# Editing a minibinder against the acyltransferase YncA

The binder covers a surface of L-amino acid N-acyltransferase YncA, from Phyllobacterium, where short helices lie beside a long loop. Both offer nonpolar side chains, with polar and charged groups around them. The binder, 66 residues long, meets this surface mainly with its second strand and first helix.

Target sequence, which may be one domain of the protein: MKSVENAPCWRLMEASDLASVGAVAAEVHPHFPEDDAVFFNRFSLHGQGTYVFENGATTLGYAITHPWKSFDIPPLNTVLVALPDWPDNYYIHDVALVNAARGSGAASEIVRTVIDHARQLGCQTISLVAVNGSSIFWHRHGFETVDRSELVEKLATYSNDACFMLRQLR

Starting binder sequence: MRRRRRRRAEFEYELKIIYEENGKIYEKVVPLYPDDGYTPDDVIDALLRMFELFKRVYKDVRIEIE

Modelled complex:
Amino acid sequence: MKSVENAPCWRLMEASDLASVGAVAAEVHPHFPEDDAVFFNRFSLHGQGTYVFENGATTLGYAITHPWKSFDIPPLNTVLVALPDWPDNYYIHDVALVNAARGSGAASEIVRTVIDHARQLGCQTISLVAVNGSSIFWHRHGFETVDRSELVEKLATYSNDACFMLRQLR
Amino acid sequence: MRRRRRRRAEFEYELKIIYEENGKIYEKVVPLYPDDGYTPDDVIDALLRMFELFKRVYKDVRIEIE
């Protein structure tokens, strides 16, 4: 039976997507492995900040985002107990697309969506850790590299080129 | 430096999540990082949310803290 495919689009993640998210993560991030439990954890904490990119048949990407402490980095491959009660900051944990979905504008689209979501929550800033030379992409979306000595140890656990980036949301 | 690791992560726990898929048993072990501001009830609530979510996806789910 042939599936009727729409153009790929972003939608909110559902619990039934979590296994597919794990598979995409393994394909896209072989050097930053995270257990499926991490994706379940983030979804359970802030489902309204989790998304999948899909064409009605196949998961082609995902985004995991949530409130977090200012100038702090959630550890990789770790379950969080709770989110901050009154967050001033929003955090982009991951944005991932399979190779076939790249170049379509999907990454820029979800970043705009997440920024709007963070504003609607009343967050003042949004932050991430850029790896694999991605800082140019994030600069295009108004993020700037921020050097803080308290982040050096956590950034080293990501990679030598990891940098913490921040954008004001007003 | 052992004291700093103890203060930061000395007593961290690991979640062990055990479930069945396609007749095969899987075991996932992942650290749990309680902030010093979390209560035991916060940890229990997090575990219960994870447990209920895993049960929607997998069979014969069990979650343990080690």

Every structure and outcome here is a prediction, and none draws on a binding measurement. Each candidate is made from the working design, the best so far, and compared with it. Edits always refer to binder residues.

## 1. Val30Gln, Pro34Val, Met50Leu

With these edits together, computed binding goes up. On the second strand, Val30 lies against the target's Asn77, Thr78 and Val79. Gln30 keeps Val79, reaches Ala37 and hydrogen-bonds to the backbone of Asn77. In the helix, Leu50 covers the same target residues as methionine, Ala37, Phe40 and Asn41, while position 34 has no lasting contact in either form.

Elsewhere, binder Phe54 gains contact with target Asp36, Lys28 leaves target Asp35, and Arg49 loses its hydrogen bond to the target's Val81 backbone. The new glutamine bond or the less flexible leucine could help, but neither is tested alone. All three edits enter the working design.

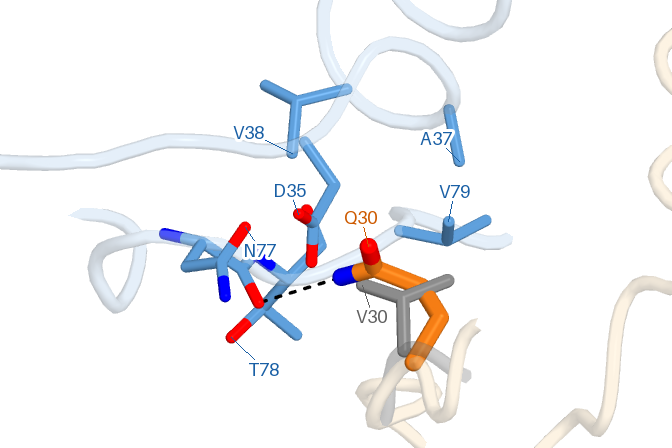
Val30Gln near target Ala37, Asn77, Thr78 and Val79, with the old side chain gray, the new one orange and target residues blue. Only one of the repeated predictions is pictured each time, with dashes for its possible hydrogen bonds; the description keeps to bonds found in a majority of the models.

## 2. Leu15Phe

This candidate is a better predicted binder. Position 15, on the first strand, rests on target Val79 both before and after, and the broader ring probably covers that nonpolar side chain more fully. Binder Lys28 also forms a salt bridge with target Asp35, although a few contacts lapse, including the hydrogen bond from Tyr38 to the target's Ala82 backbone. Phe15 is carried forward.

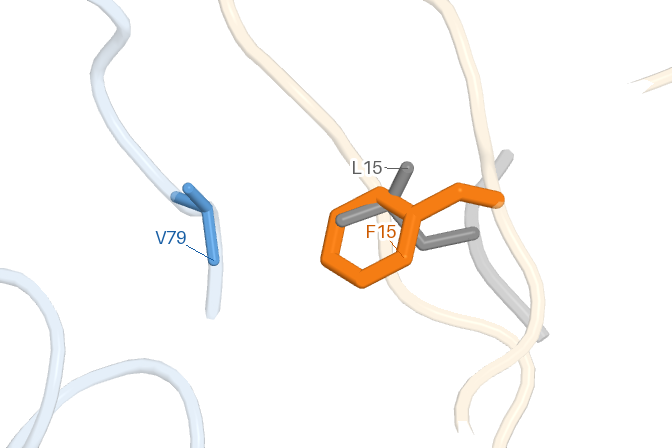
Leu15Phe beside target Val79.

## 3. Tyr33Glu

Predicted binding is essentially unchanged. On the second strand, Tyr33 touches the target's Trp68, Pro75 and Leu80 and hydrogen-bonds to Lys69. Glutamate retains only Pro75 and the backbone-to-backbone hydrogen bond with Val79. This suggests that the main chain matters more here than the ring. The working design keeps tyrosine.

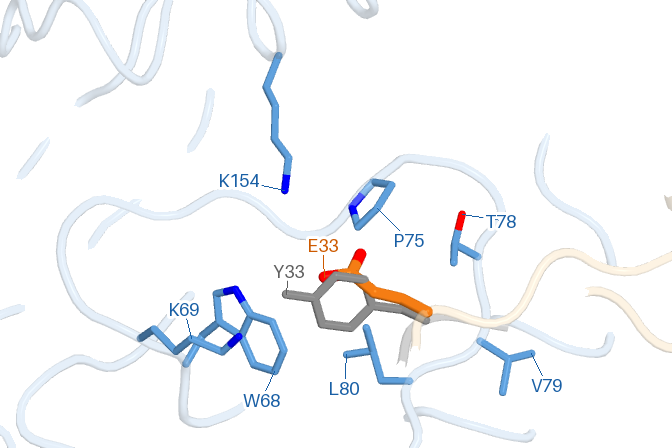
Tyr33Glu with target Trp68, Lys69, Pro75, Val79 and Leu80.

## 4. Leu32Thr

The candidate ranks lower. Leu32, also on the second strand, spans the target's Val79 and Val81, whereas threonine reaches only Val79. A shorter, partly polar side chain presumably leaves this greasy patch less well covered. A new contact between binder Tyr58 and target Ala19 does not make up the difference, and leucine stays.

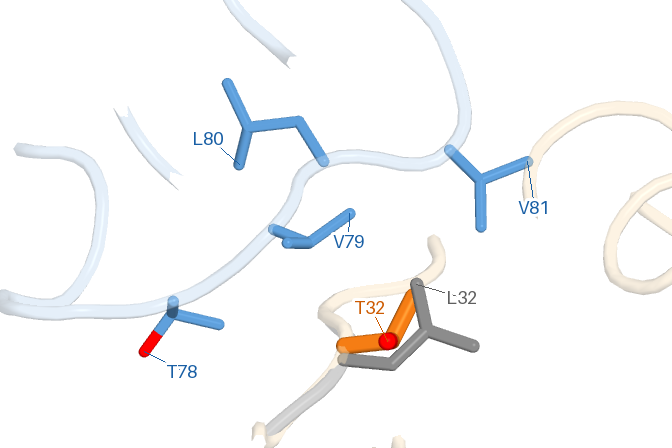
Leu32Thr next to target Val79 and Val81.

## 5. Arg8Lys, Leu32Thr, Phe54Met

Computed binding goes down sharply. Thr32 again gives up target Val81. In the helix, Phe54 lies across the target's Asp36, Ala37 and Phe40, but methionine holds only Phe40. Binder Glu21 also comes close to the like-charged Asp36.

The drop exceeds that of Leu32Thr alone. Since loop position 8 makes no stable contact with either side chain, losing the ring at 54 is the likelier added cost, though it is not isolated. None of these edits is kept.

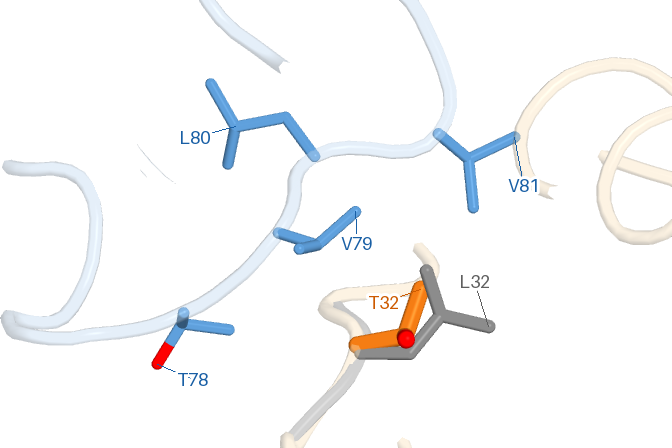
Leu32Thr with the target's Thr78, Val79, Leu80 and Val81.

## 6. Arg3Ala

The candidate ranks about level with the working design. Neither arginine nor alanine settles against the target from this spot in the N-terminal loop, so removing the charge has no evident effect on the interface. The edit is not adopted.

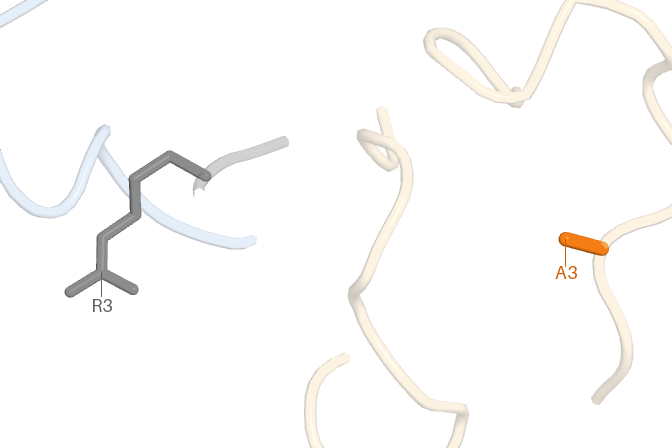
Arg3Ala, with the old binder overlaid on the new pose and no target residue near enough to draw.

## 7. Leu53Tyr, Val57Ile, Tyr58Lys

This set is predicted to destabilize the complex severely. In the working design, all three positions meet target Phe40 from the end of the helix and the loop after it. Leu53 also touches Leu18 and Phe43, and tyrosine loses the latter. Ile57 has no steady partner, and Lys58 gives up both Phe40 and the tyrosine's hydrogen bond to Asp36.

Even the unedited Phe54 comes off Phe40. The nonpolar cluster around that target ring appears to loosen, though the blame cannot be divided among the edits. All are dropped.

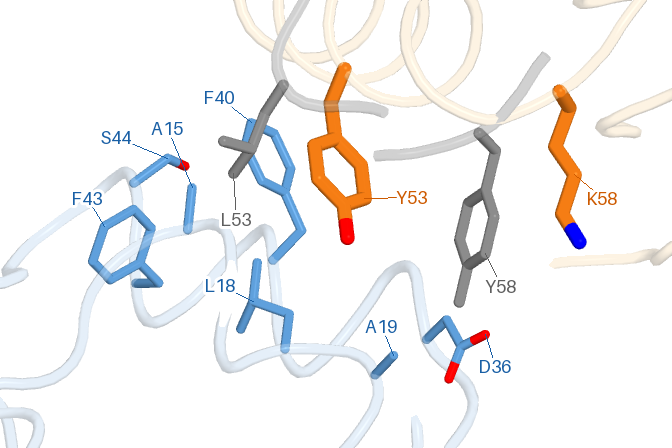
Leu53Tyr and Tyr58Lys near target Leu18, Asp36, Phe40 and Phe43.

## 8. Phe54Lys

Predicted binding is greatly reduced. Lysine forms a salt bridge with target Asp36 and still touches Phe40, but loses the phenylalanine's contact with Ala37. An ion pair seems a poor trade for a broad ring here, perhaps because the charge must shed water to sit beside nonpolar surface. Methionine also loses Ala37 in candidate 5, which fits a need for the ring's shape. Phe54 remains.

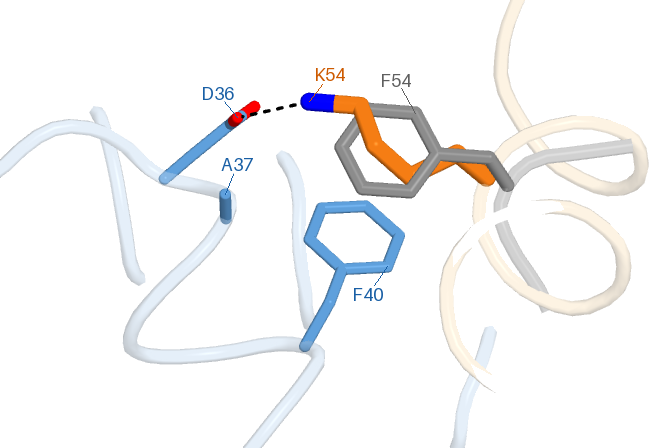
Phe54Lys against target Asp36, Ala37 and Phe40.

## 9. Asp35Asn

Computed binding holds roughly steady. The binder's Asp35, in the loop after the second strand, forms a salt bridge with target Lys69, while neutral asparagine only grazes Trp68 and Ala82. Meanwhile binder Tyr33 gains a backbone hydrogen bond with target Val81, and Val34 comes to rest on that residue. Either the salt bridge is worth little or these gains offset it. The working design is unaltered.

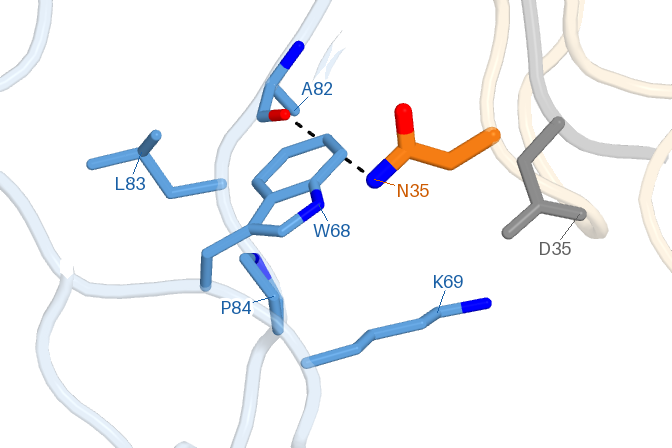
Binder Asp35Asn with target Trp68, Lys69 and Ala82.

## 10. Tyr58Asp

The result is a much poorer predicted binder. Just past the helix, Tyr58 leans on target Phe40 and hydrogen-bonds to Asp36. Aspartate does neither, and binder Phe54 loses Asp36 as well. The replacement is short and may be repelled by the target's carboxylate, but lysine also fails to make contact in candidate 7, so the missing aromatic side chain is the simpler explanation. A new salt bridge from binder Lys59 to Asp36 does not rescue the candidate, and Tyr58 stays.

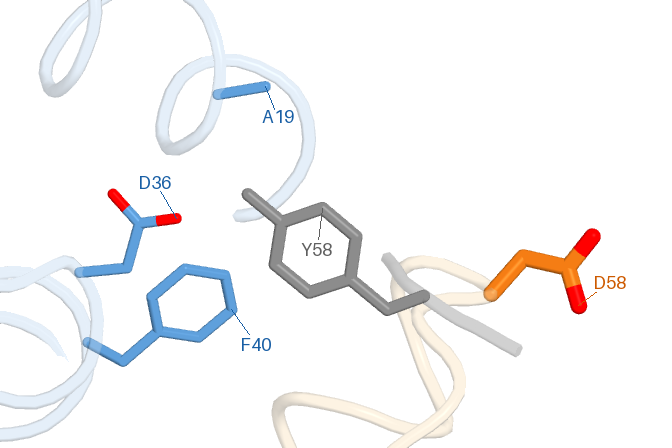
Tyr58Asp near target Ala19, Asp36 and Phe40.

## 11. Tyr33Glu, Asp35Glu, Arg56Glu

The ranking hardly moves. Glu33 again keeps target Pro75 and the backbone bond with Val79 while shedding the ring's other contacts. Glu35 preserves the salt bridge to target Lys69, and helix position 56 only brushes target Ala15 with either charge. These positions appear to tolerate acidic side chains, but the edits are not carried forward.

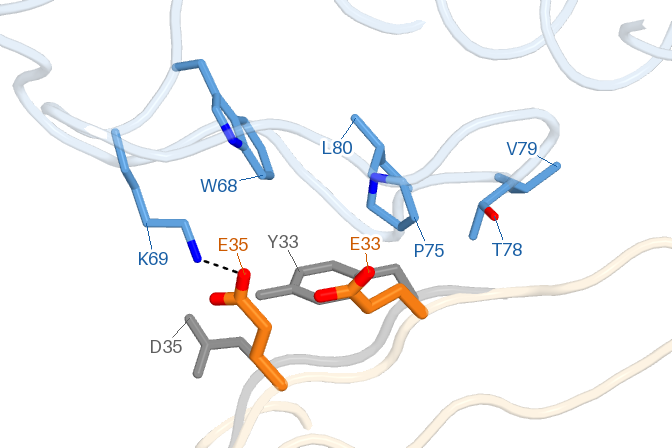
Tyr33Glu and Asp35Glu with target Trp68, Lys69, Pro75 and Val79.

## 12. Leu50Arg

This candidate ranks far lower. Leu50 sits in the helix against the target's Phe40 and Asn41. With arginine, the binder cannot be placed reliably, so there are no new contacts to interpret. A long, charged side chain probably cannot fit where the uncharged leucine and methionine do. Leucine is retained.

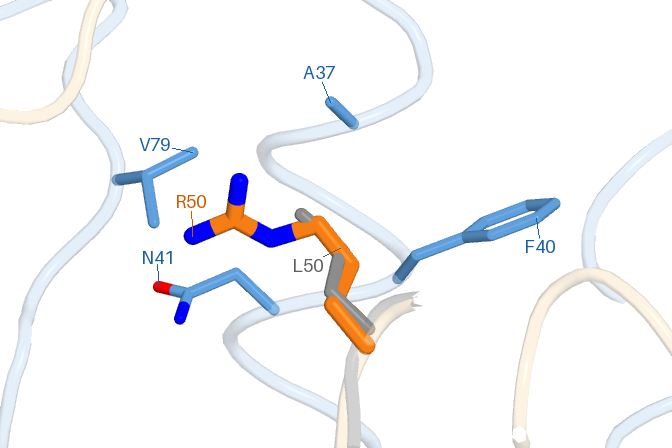
Leu50Arg with target Ala37, Phe40, Asn41 and Val79.

## 13. Arg3Met, Phe15Glu, Ala46Val

Computed binding falls steeply. Position 3 remains out of contact, Glu15 abandons the phenylalanine's hold on target Val79, and Val46 in the helix touches Val81 as alanine does. The binder shifts, breaking the Lys28 salt bridge with target Asp35 and the contacts of Gln30 with target Ala37 and Asn77.

Replacing a nonpolar cover for Val79 with a charge is a plausible cause, but extra bulk at 46 could also displace the binder. The set is discarded.

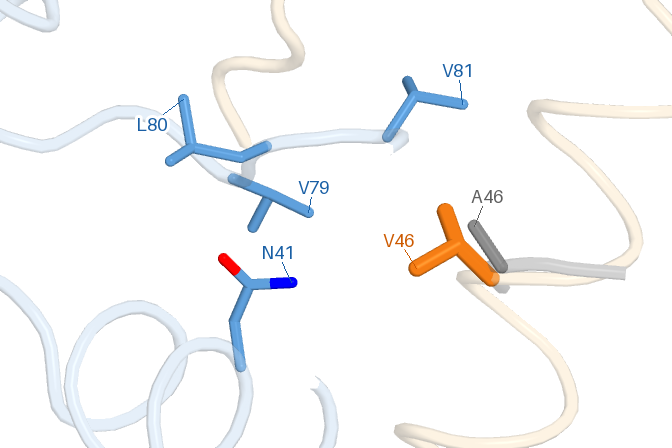
Ala46Val near target Asn41, Val79, Leu80 and Val81.

## 14. Arg5Trp

Predicted binding stays much the same. Like arginine, tryptophan finds no lasting partner from this part of the N-terminal loop. A large nonpolar group seems to add nothing without a surface to settle on, and the working design keeps Arg5.

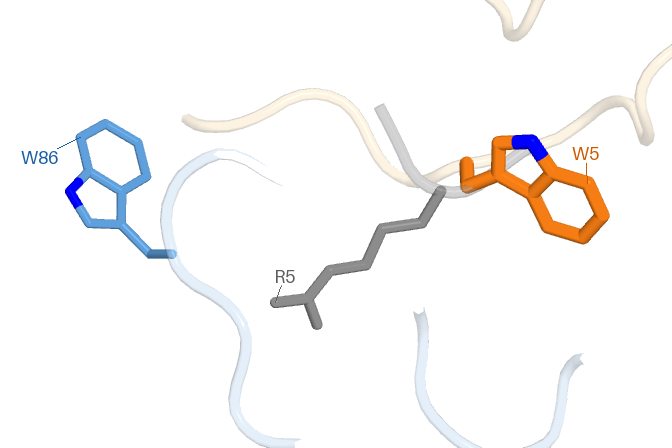
Arg5Trp with target Trp86.

## 15. Glu12Asp

The candidate is neither a better nor a poorer predicted binder. Glu12, on the first strand, only skims target Pro75, and the shorter aspartate loses that touch. So marginal a contact apparently contributes little. The edit is left out.

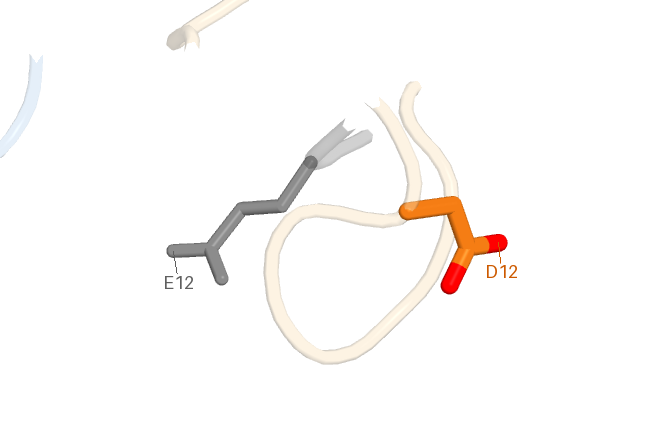
Glu12Asp, with the old binder superimposed on the new pose and no target residue within drawing range.

## 16. Tyr33Ile

Computed binding shows no clear change. Isoleucine gives up the target's Trp68 and Lys69, keeps Pro75 and Leu80, and adds Thr78. The backbone hydrogen bond with Val79 persists. Aromatic, acidic and branched side chains now all rank alike here, supporting the idea that this position works mainly through its backbone. Tyr33 stays in place.

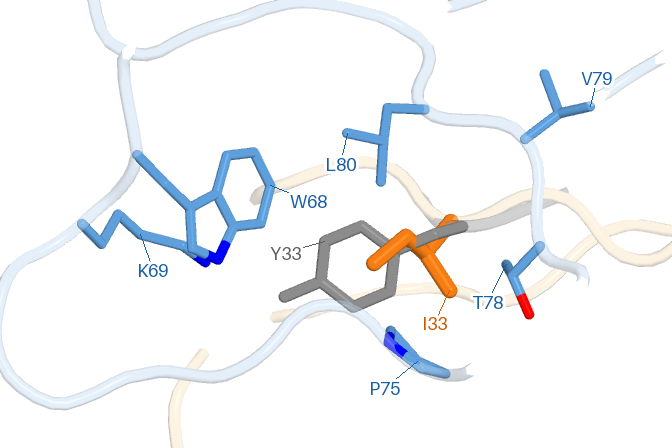
Tyr33Ile among target Trp68, Lys69, Pro75, Thr78, Val79 and Leu80.

## 17. Asp35Thr, Leu50Met, Arg56Ile

Together, these edits are predicted to destabilize the complex markedly. Thr35 loses the salt bridge to target Lys69, and Ile56 settles on target Ala15. Met50 leaves target Phe40 and lies against Ala37, Asn41 and Val79, while binder Leu53 trades target Leu18 for Ser44.

Other edits at 35 and 56 are tolerated, so suspicion falls on the return to methionine and the altered helix packing. That remains an inference, since threonine and isoleucine are not tested separately. The working design stands.

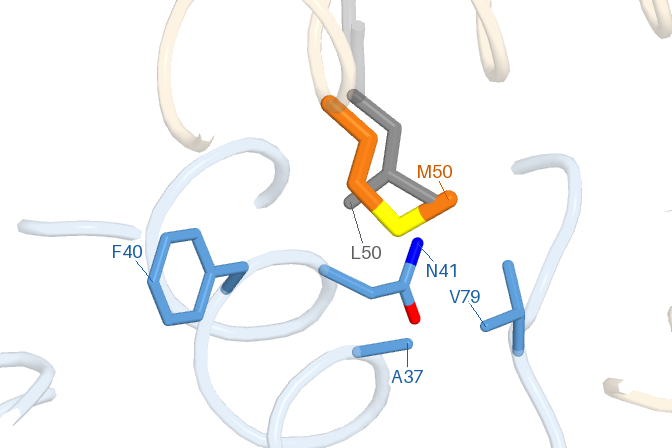
Leu50Met beside target Ala37, Phe40, Asn41 and Val79.

## 18. Ala46Phe

Predicted binding is strongly reduced. Ala46 faces target Val81 from the helix, and phenylalanine extends that contact to Val79 and Leu80. Binder Tyr33 and Val34 also gain contacts with Val81, so the contacts alone do not explain the loss. The ring may crowd a space that suits a methyl group, a reading compatible with the valine in candidate 13. Alanine is kept.

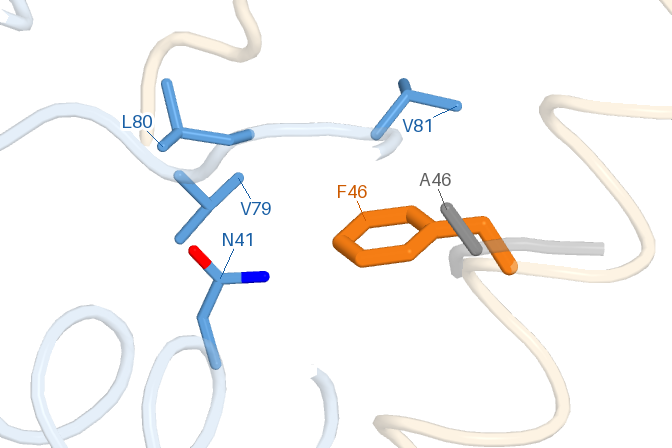
Ala46Phe against target Val79, Leu80 and Val81.

## 19. Glu10Pro, Arg56Glu, Lys59Leu

The candidate ranks about the same as the working design. Glu10, in the N-terminal loop, pairs with target Lys154 but also lies near the like-charged Asp72. Proline removes both the attraction and the repulsion, which may cancel. Position 56 still only grazes target Ala15, and loop position 59 has no steady contact either way. These edits are not adopted.

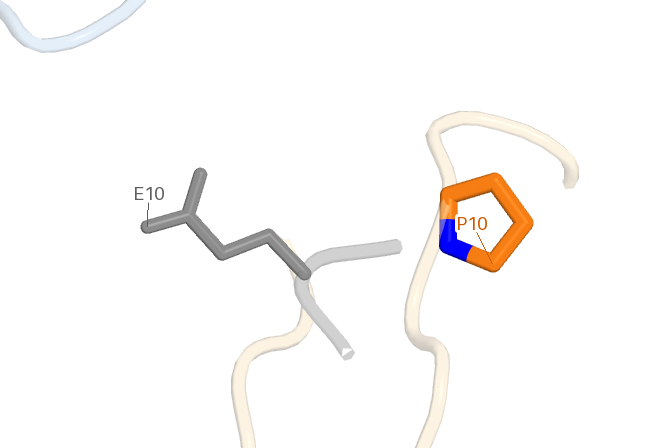
Glu10Pro, with the old binder laid over the new pose and no target residue close enough to show.

## The best design

The best design is candidate 2, which carries Leu15Phe, Val30Gln, Pro34Val and Met50Leu. It ranks far higher than the starting binder, and its interface is predicted with confidence.

Final binder sequence: MRRRRRRRAEFEYEFKIIYEENGKIYEKVQPLYVDDGYTPDDVIDALLRLFELFKRVYKDVRIEIE

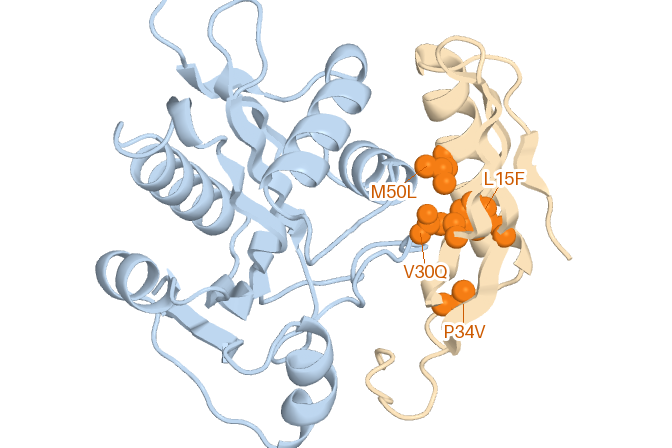
The whole final complex, with the target pale blue, the binder pale orange and side chains that differ from the start as orange spheres.

## What this target wants from a binder

The predictions favor close nonpolar coverage of two target patches. At Val79 and Val81, they favor binder Phe15 and Leu32, with a small residue such as alanine at 46. Binder Pro31 and Tyr33 align the strand through backbone hydrogen bonds with Val79. Gln30 adds a bond to the target's Asn77 backbone, though its separate value is unknown.

Around target Phe40, the predictions favor leucine at binder position 50 and aromatic rings at 54 and 58, where tyrosine also hydrogen-bonds to target Asp36. Leu53 and Val57 complete this cluster, but are tested only in combination.

The changes to avoid are charges at 50, 54 or 58, and probably 15, along with a shorter polar residue at 32 or a bulky ring at 46. In these models, a salt bridge to Asp36 does not replace lost aromatic packing, and added contacts do not guarantee a better fit. There is more freedom in the N-terminal loop and at binder positions 12, 33, 35, 56 and 59, where several substitutions leave predicted binding about the same.